# Mutating a minibinder against an AbiEi family antitoxin

The target was the type IV toxin-antitoxin system AbiEi family antitoxin domain-containing protein from Actinomycetota.

Target sequence: MGTTALPTGLPELFSYTDARRHGLSDRQLRNLNEQGAIERIGRGLFSVTTLDADPDLIEAAFRDERATICLTSALARHELTDEIPATIDLALPRGTRAPATSAPITWHKFDPKTFDLGRDEVDVGAGYRIGLYSAERSICDAFRLRHLEGTEQAVDALKRWLRRPGSQPSQLLALAAEMGPKASEPIRSALQILL

Starting binder sequence: MEELAEAVKELRKEAFRLGRQLLRQILQGDKEALEKLKKLKKKFKKAAKAMRKYKKTGSEKDYKKAKKLAKELKEYIKELKKYLKKKKKQ

This is the structural model for those sequences.
Amino acid sequence: MGTTALPTGLPELFSYTDARRHGLSDRQLRNLNEQGAIERIGRGLFSVTTLDADPDLIEAAFRDERATICLTSALARHELTDEIPATIDLALPRGTRAPATSAPITWHKFDPKTFDLGRDEVDVGAGYRIGLYSAERSICDAFRLRHLEGTEQAVDALKRWLRRPGSQPSQLLALAAEMGPKASEPIRSALQILL
Amino acid sequence: MEELAEAVKELRKEAFRLGRQLLRQILQGDKEALEKLKKLKKKFKKAAKAMRKYKKTGSEKDYKKAKKLAKELKEYIKELKKYLKKKKKQ
């Protein structure tokens, strides 16, 4: 079989089941992949190759809709660090099973009671959305986890945040109080020194 | 200020994606990808620092430096995309 045509109506991101529904055999999928018309993003997950999007984030969003960009990855998106993250830091509620991915993800299990605090959704392409913690929530996480993630990163992120127009330390402290004393106590202490 | 800031924001997202792709090549033994990642990190930090200074001062001098370094980062990102596209087809 020479050239395999991409069927009309196939979603930009599709599973083996979707492929079957559109009449594609396993051999036809291999041919499309070898031709560059599709790309395998992960186990049983394919995309049309012309996606102008981040396939690692799309895979994560496909695997679990609760996945939320956190810690260094969120700080970097908010311009609160100049690090290029080596993996994607994604949070899931504690008690959930982290999905297997081809993408280089570091999974973090966060408290379900506060999981949604400061959580927004962002588009990641192909109609998928992923969570992204706000700058303020990401500072709270950096401080509460500073012994694992680095105290310098947490302090630097706070310093950068304070220089942003419109930053309000009282709003940060209110969120930190909702997160608990592991966030609120060190942030309050740092603000007393920095302000 | 807003036009340059949006461009740099998009370059940050591209740099994060390319960094992960370069890391995958490094783990497969691609020593050239290691040097490319180091250069990406250096150019990224310079552009980010220049942009923060421009946001703080608003001066024409800082705008020109931020724009120059953002352009250099953008050109290097294009080079990395070509490199990674070639590796993907191999």

All structures and binding outcomes here were computed rather than measured.

## Arginine 12 to glutamine

The first design examined arginine 12 to glutamine in binder helix 1, and predicted binding was essentially unaffected. Arginine had hydrogen-bonded to the backbone of target Ala76 and Thr81 and rested against Glu79. Glutamine kept only the Ala76 bond, suggesting the other contacts were dispensable. The starting design was retained.

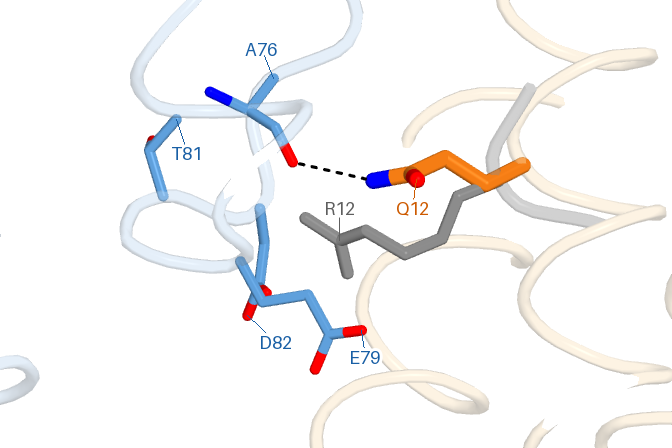
Arginine 12 (gray) to glutamine (orange), with target Ala76, Glu79, Thr81 and Asp82 in blue. Dashes in these pictures mark polar contacts in a single prediction; the description keeps to bonds found in a majority of the models.

## Phenylalanine 44 to histidine

The predicted outcome for phenylalanine 44 to histidine, in binder helix 2, was a loss against the best design so far. Histidine preserved the packing against target Asp82 and Ile84 and added a hydrogen bond to Asp82's backbone. That bond apparently could not compensate for a smaller, more polar ring.

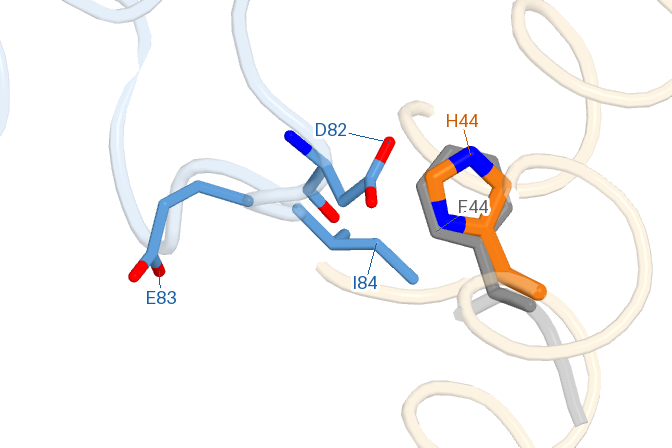
Phenylalanine 44 to histidine, beside target Asp82, Glu83 and Ile84.

## Phenylalanine 44 to alanine

With phenylalanine 44 to alanine, modelled binding deteriorated. The methyl side chain touched target Ile84 but no longer Asp82. Binder Arg12 and Phe16 also lost contacts, so the ring may have helped seat helix 1.

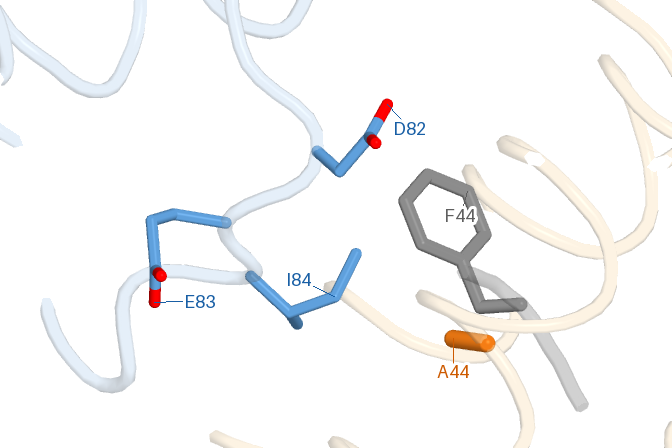
Phenylalanine 44 to alanine, beside target Asp82, Glu83 and Ile84.

## Phenylalanine 44 to leucine

As a result of mutating phenylalanine 44 to leucine, predicted affinity decreased. Leucine also held target Ile84 and lost Asp82, although binder Arg12 gained a salt bridge to that aspartate. Together, these substitutions suggested a need for both hydrophobicity and a large ring, and binder Phe44 stayed.

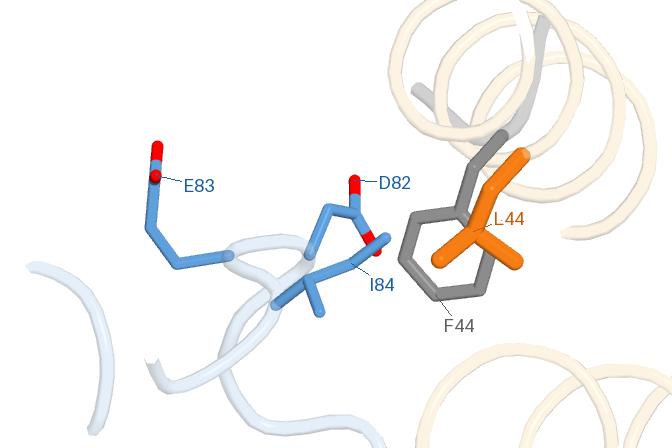
Phenylalanine 44 to leucine, beside target Asp82, Glu83 and Ile84.

## Arginine 52 to phenylalanine

This design modelled arginine 52 to phenylalanine in binder helix 2, which appeared to impair binding severely. Arginine had formed a salt bridge with target Asp82, despite lying near the like-charged target Arg160. The mutant could not be placed reliably, so the importance of that bridge remained an inference.

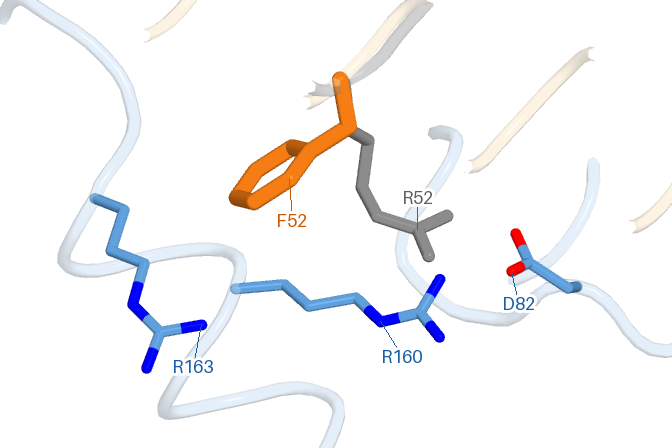
Arginine 52 to phenylalanine, overlaid on the earlier pose near target Asp82, Arg160 and Arg163.

## Phenylalanine 16 to leucine, arginine 17 to proline, leucine 23 to lysine

Here phenylalanine 16 to leucine, arginine 17 to proline and leucine 23 to lysine were examined in binder helix 1. Predicted binding was greatly diminished. Phenylalanine had lain against target Ala76, Arg77, Ile84 and Pro85, arginine against Ala53 and Asp54, and leucine against Ala86. No dependable complex emerged. Proline can disrupt a helix, but its effect was not isolated.

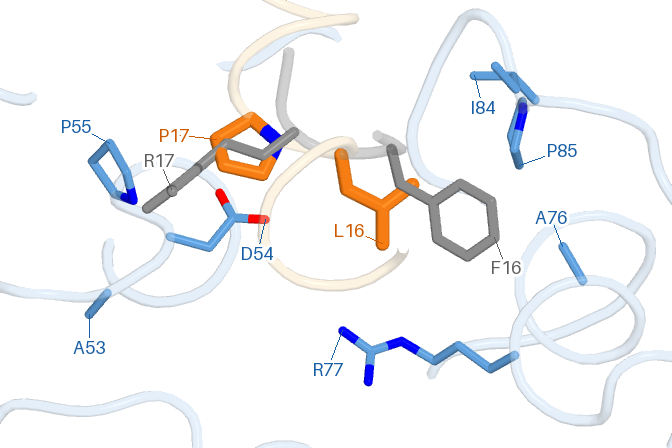
Phenylalanine 16 to leucine and arginine 17 to proline, overlaid on the earlier pose near target Asp54, Ala76, Arg77 and Pro85.

## Arginine 12 to glutamine, arginine 20 to valine, lysine 88 to histidine

The computed outcome for arginine 12 to glutamine, arginine 20 to valine and lysine 88 to histidine was a large loss, with the binder's position left uncertain. Binder Arg20, in helix 1, had made salt bridges to target Asp54 and Asp56, and binder Lys88, in helix 3, to target Glu39. Since the glutamine was tolerated alone, these lost charge pairs were the likelier cause.

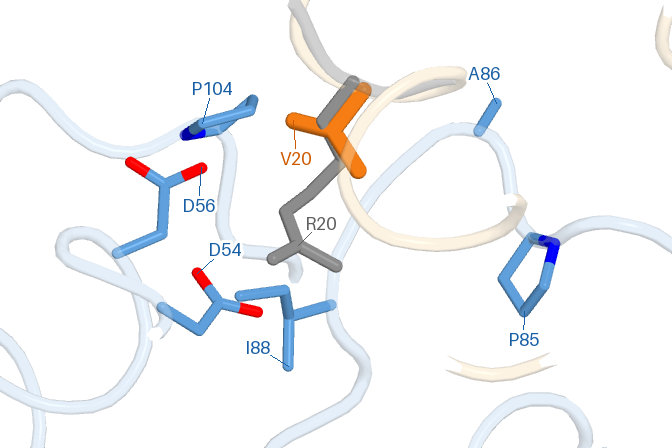
Arginine 20 to valine, overlaid on the earlier pose near target Asp54, Asp56, Ile88 and Pro104.

## Arginine 17 to isoleucine

With arginine 17 to isoleucine in binder helix 1, predicted binding improved over the best design so far. Isoleucine gave up a hydrogen bond to the backbone of target Ala53 and stayed against Asp54. No new contact explained the gain, though a less flexible side chain may cost less to immobilize. The mutation was carried forward.

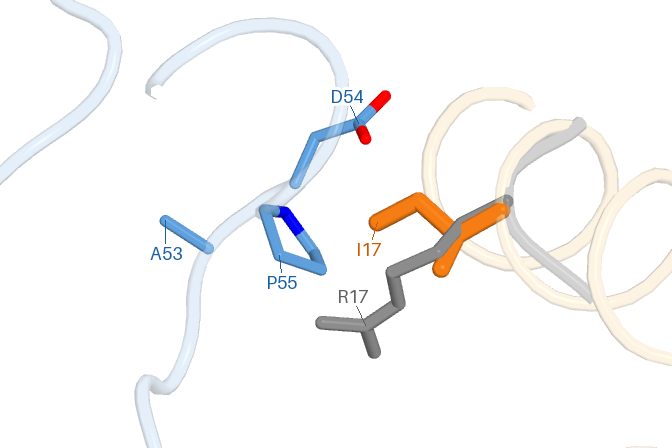
Arginine 17 to isoleucine, beside target Ala53, Asp54 and Pro55.

## Arginine 24 to leucine

After mutation of arginine 24 to leucine in binder helix 1, expected affinity decreased sharply. A salt bridge to target Asp56 gave way to a glancing contact with target Pro104. This acidic patch seemed to need positive charge beyond that of binder Arg20.

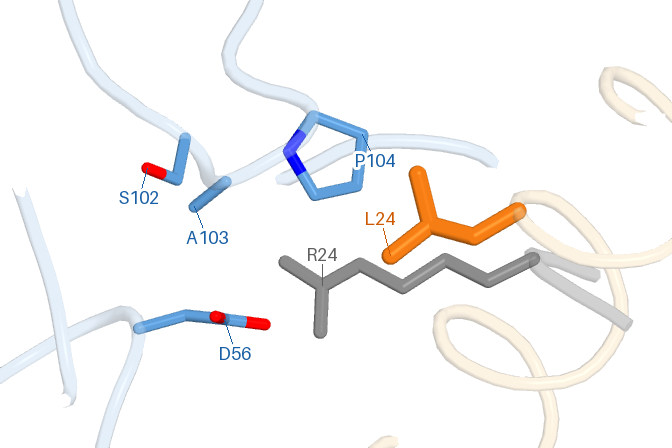
Arginine 24 to leucine, near target Asp56 and Pro104.

## Lysine 56 to glutamate

Modelled next was lysine 56 to glutamate in binder helix 2, which appeared to enhance binding. Lysine had no stable partner, whereas glutamate formed a salt bridge with target Arg163. Reversing the charge probably let the binder use a basic part of the surface, and the mutation was kept.

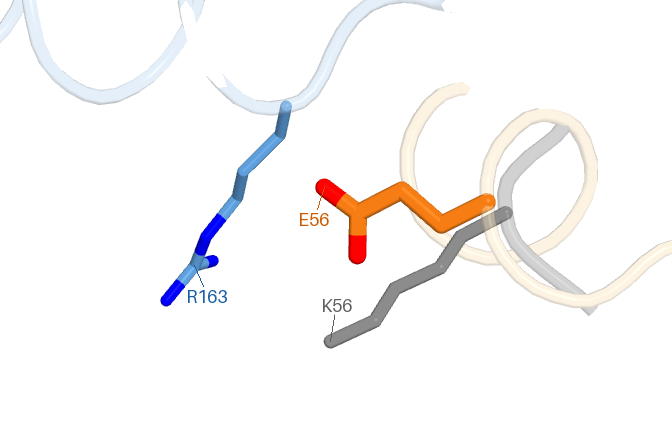
Lysine 56 to glutamate, with target Arg163.

## Arginine 12 to valine, arginine 20 to alanine, phenylalanine 44 to tyrosine

This design examined arginine 12 to valine, arginine 20 to alanine and phenylalanine 44 to tyrosine. Predicted binding was much diminished, and the binder found no convincing placement. Valine and alanine cannot reproduce arginine's polar contacts, and tyrosine added a hydroxyl to the ring that had met target Ile84. Any of these could have contributed.

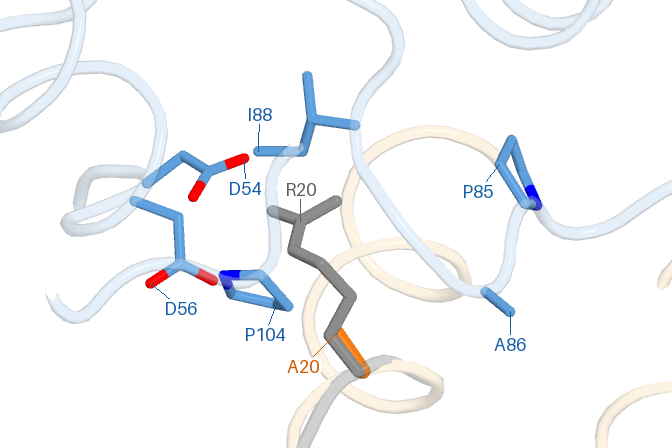
Arginine 20 to alanine, overlaid on the earlier pose near target Asp54, Asp56, Ile88 and Pro104.

## Arginine 20 to histidine, leucine 23 to tyrosine, leucine 34 to lysine

The predicted result of arginine 20 to histidine, leucine 23 to tyrosine and leucine 34 to lysine was a loss. Histidine replaced the salt bridges to target Asp54 and Asp56 with a hydrogen bond to Asp54. Tyrosine extended leucine's contact with target Ala86 to Thr87 and Pro104, while binder position 34 stayed unengaged. The missing bridges plausibly outweighed new ones to target Asp82 and Glu83.

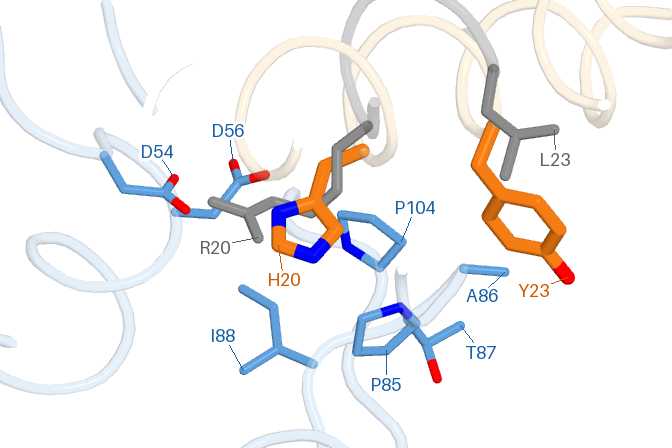
Arginine 20 to histidine and leucine 23 to tyrosine, near target Asp54, Asp56, Ala86 and Pro104.

## Isoleucine 17 to phenylalanine, leucine 40 to glutamine, lysine 45 to glutamate

With isoleucine 17 to phenylalanine, leucine 40 to glutamine and lysine 45 to glutamate, modelled binding deteriorated badly. Phenylalanine reached target Pro55 as well as Asp54. In binder helix 2, however, position 40 lost target Ile84 and position 45 lost target Asp82. Reduced hydrophobic packing and a negative charge near an acidic loop may both have mattered.

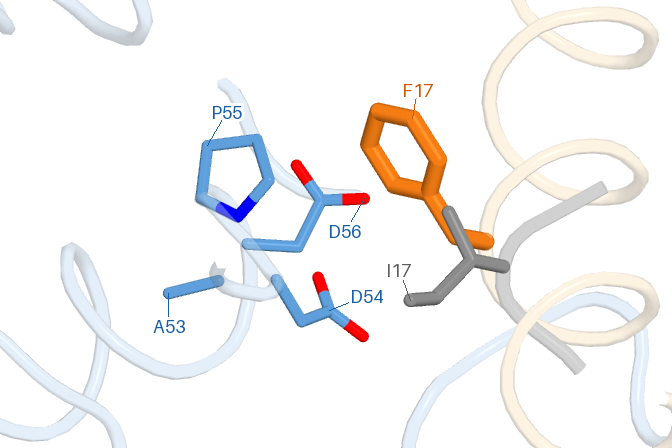
Isoleucine 17 to phenylalanine, beside target Asp54 and Pro55.

## Arginine 20 to asparagine

As a result of mutating arginine 20 to asparagine, predicted affinity fell steeply. The short, neutral side chain still touched target Ile88 but lost Pro104 and the salt bridges to Asp54 and Asp56. This single mutation isolated binder Arg20 as important, probably for both charge and reach.

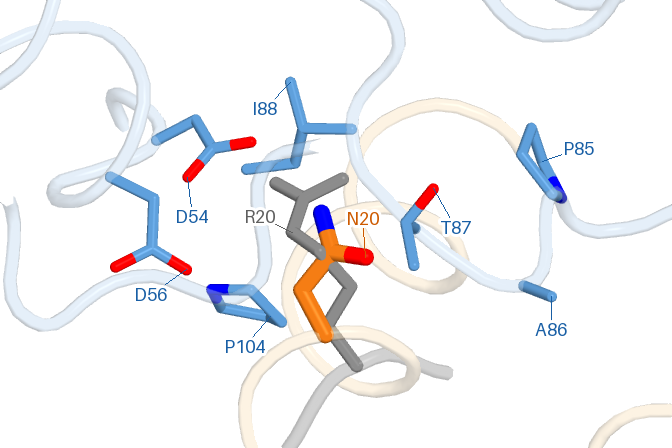
Arginine 20 to asparagine, among target Asp54, Asp56, Ile88 and Pro104.

## Methionine 1 to serine, leucine 23 to tyrosine, alanine 48 to glycine

Methionine 1 to serine, leucine 23 to tyrosine and alanine 48 to glycine were modelled together and appeared to enhance binding. Tyrosine kept target Ala86, added Pro85 and hydrogen-bonded to the backbone of Ile84. Binder position 1 had no lasting contact either way, and glycine lost a faint touch on target Asp82. Tyrosine was the likeliest contributor, though untested alone. All three mutations were carried forward.

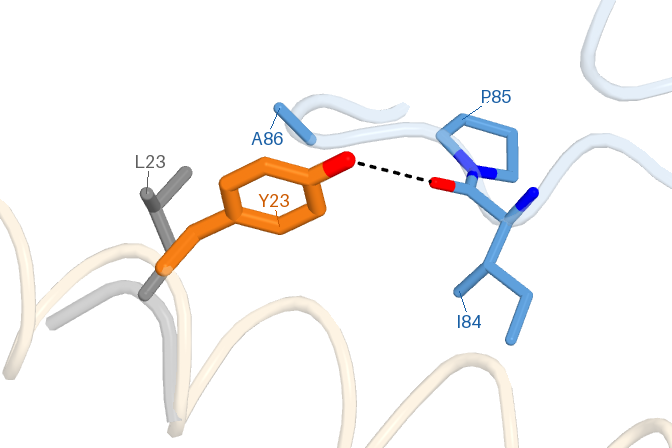
Leucine 23 to tyrosine, beside target Ile84, Pro85 and Ala86.

## Alanine 5 to glutamate, arginine 20 to asparagine, lysine 41 to glutamine

Here alanine 5 to glutamate, arginine 20 to asparagine and lysine 41 to glutamine were examined, and predicted binding was greatly diminished. Binder position 5 remained unengaged. Where lysine had only grazed target Ile84, glutamine hydrogen-bonded to the backbone of Asp82 and Ile84. Asparagine again forfeited the bridges to target Asp54 and Asp56, which probably dominated.

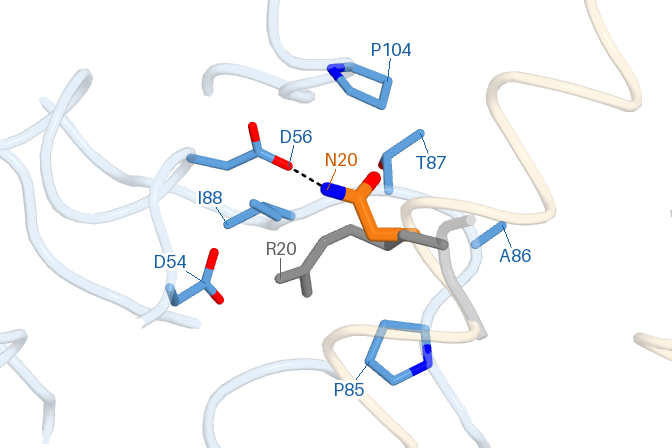
Arginine 20 to asparagine, near target Asp54, Asp56, Thr87 and Ile88.

## Lysine 55 to arginine

The computed outcome for lysine 55 to arginine, in binder helix 2, was about even with the best design so far. Either residue formed a salt bridge with target Glu79, suggesting that charge mattered more than shape. Lysine was retained.

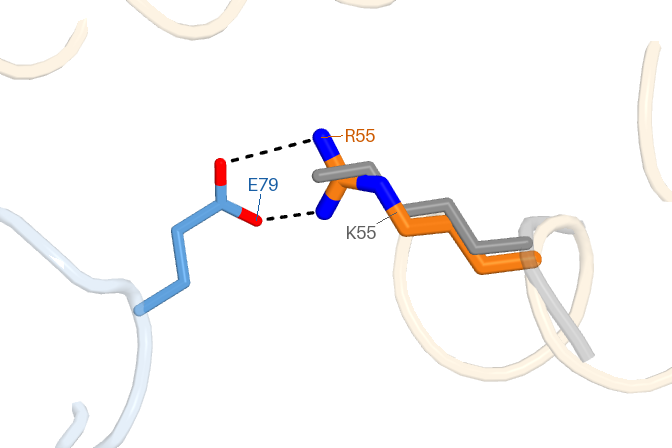
Lysine 55 to arginine, with target Glu79.

## Arginine 20 to glutamate

With arginine 20 to glutamate, predicted binding deteriorated severely. Glutamate still met target Ile88 but put a negative charge beside Asp54 and Asp56, presumably turning attraction into repulsion.

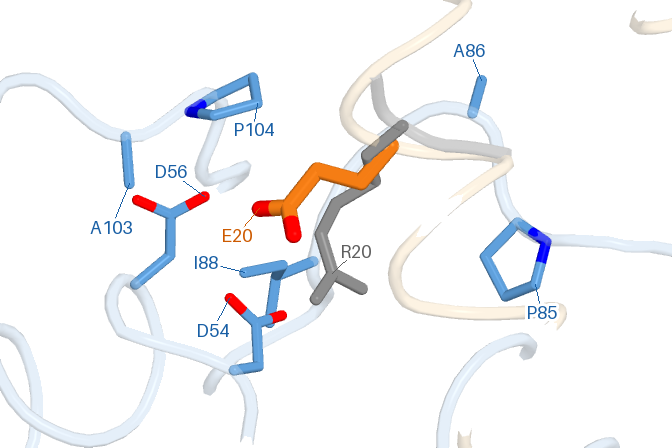
Arginine 20 to glutamate, among target Asp54, Asp56, Ile88 and Pro104.

## The best design and what the target wants

The best design overall combined methionine 1 to serine, arginine 17 to isoleucine, leucine 23 to tyrosine, alanine 48 to glycine and lysine 56 to glutamate. Its interface was modelled with confidence, and its predicted binding was far better than the starting design's.

Final binder sequence: SEELAEAVKELRKEAFILGRQLYRQILQGDKEALEKLKKLKKKFKKAGKAMRKYKETGSEKDYKKAKKLAKELKEYIKELKKYLKKKKKQ

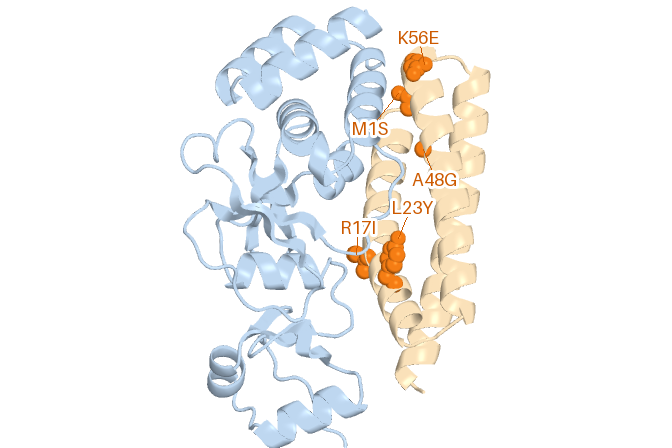
The final complex, with the target pale blue, the binder pale orange and the mutated side chains as orange spheres.

The predictions favored arginines at binder positions 20 and 24, facing target Asp54 and Asp56, and at 52, facing target Asp82. Binder position 55 accepted lysine or arginine opposite target Glu79, whereas 56 did better as glutamate opposite target Arg163.

Along the target loop from Asp82 to Ala86, the models preferred phenylalanine at binder position 44. Binder Phe16, Tyr23 and Leu40 also lined this loop, though they were varied only in combinations. Isoleucine suited binder position 17, and position 12 tolerated glutamine.

The predictions argued against removing or reversing the charges facing the target's aspartates, and against shrinking the ring at binder position 44. Extra contacts elsewhere never rescued a design that had lost binder Arg20.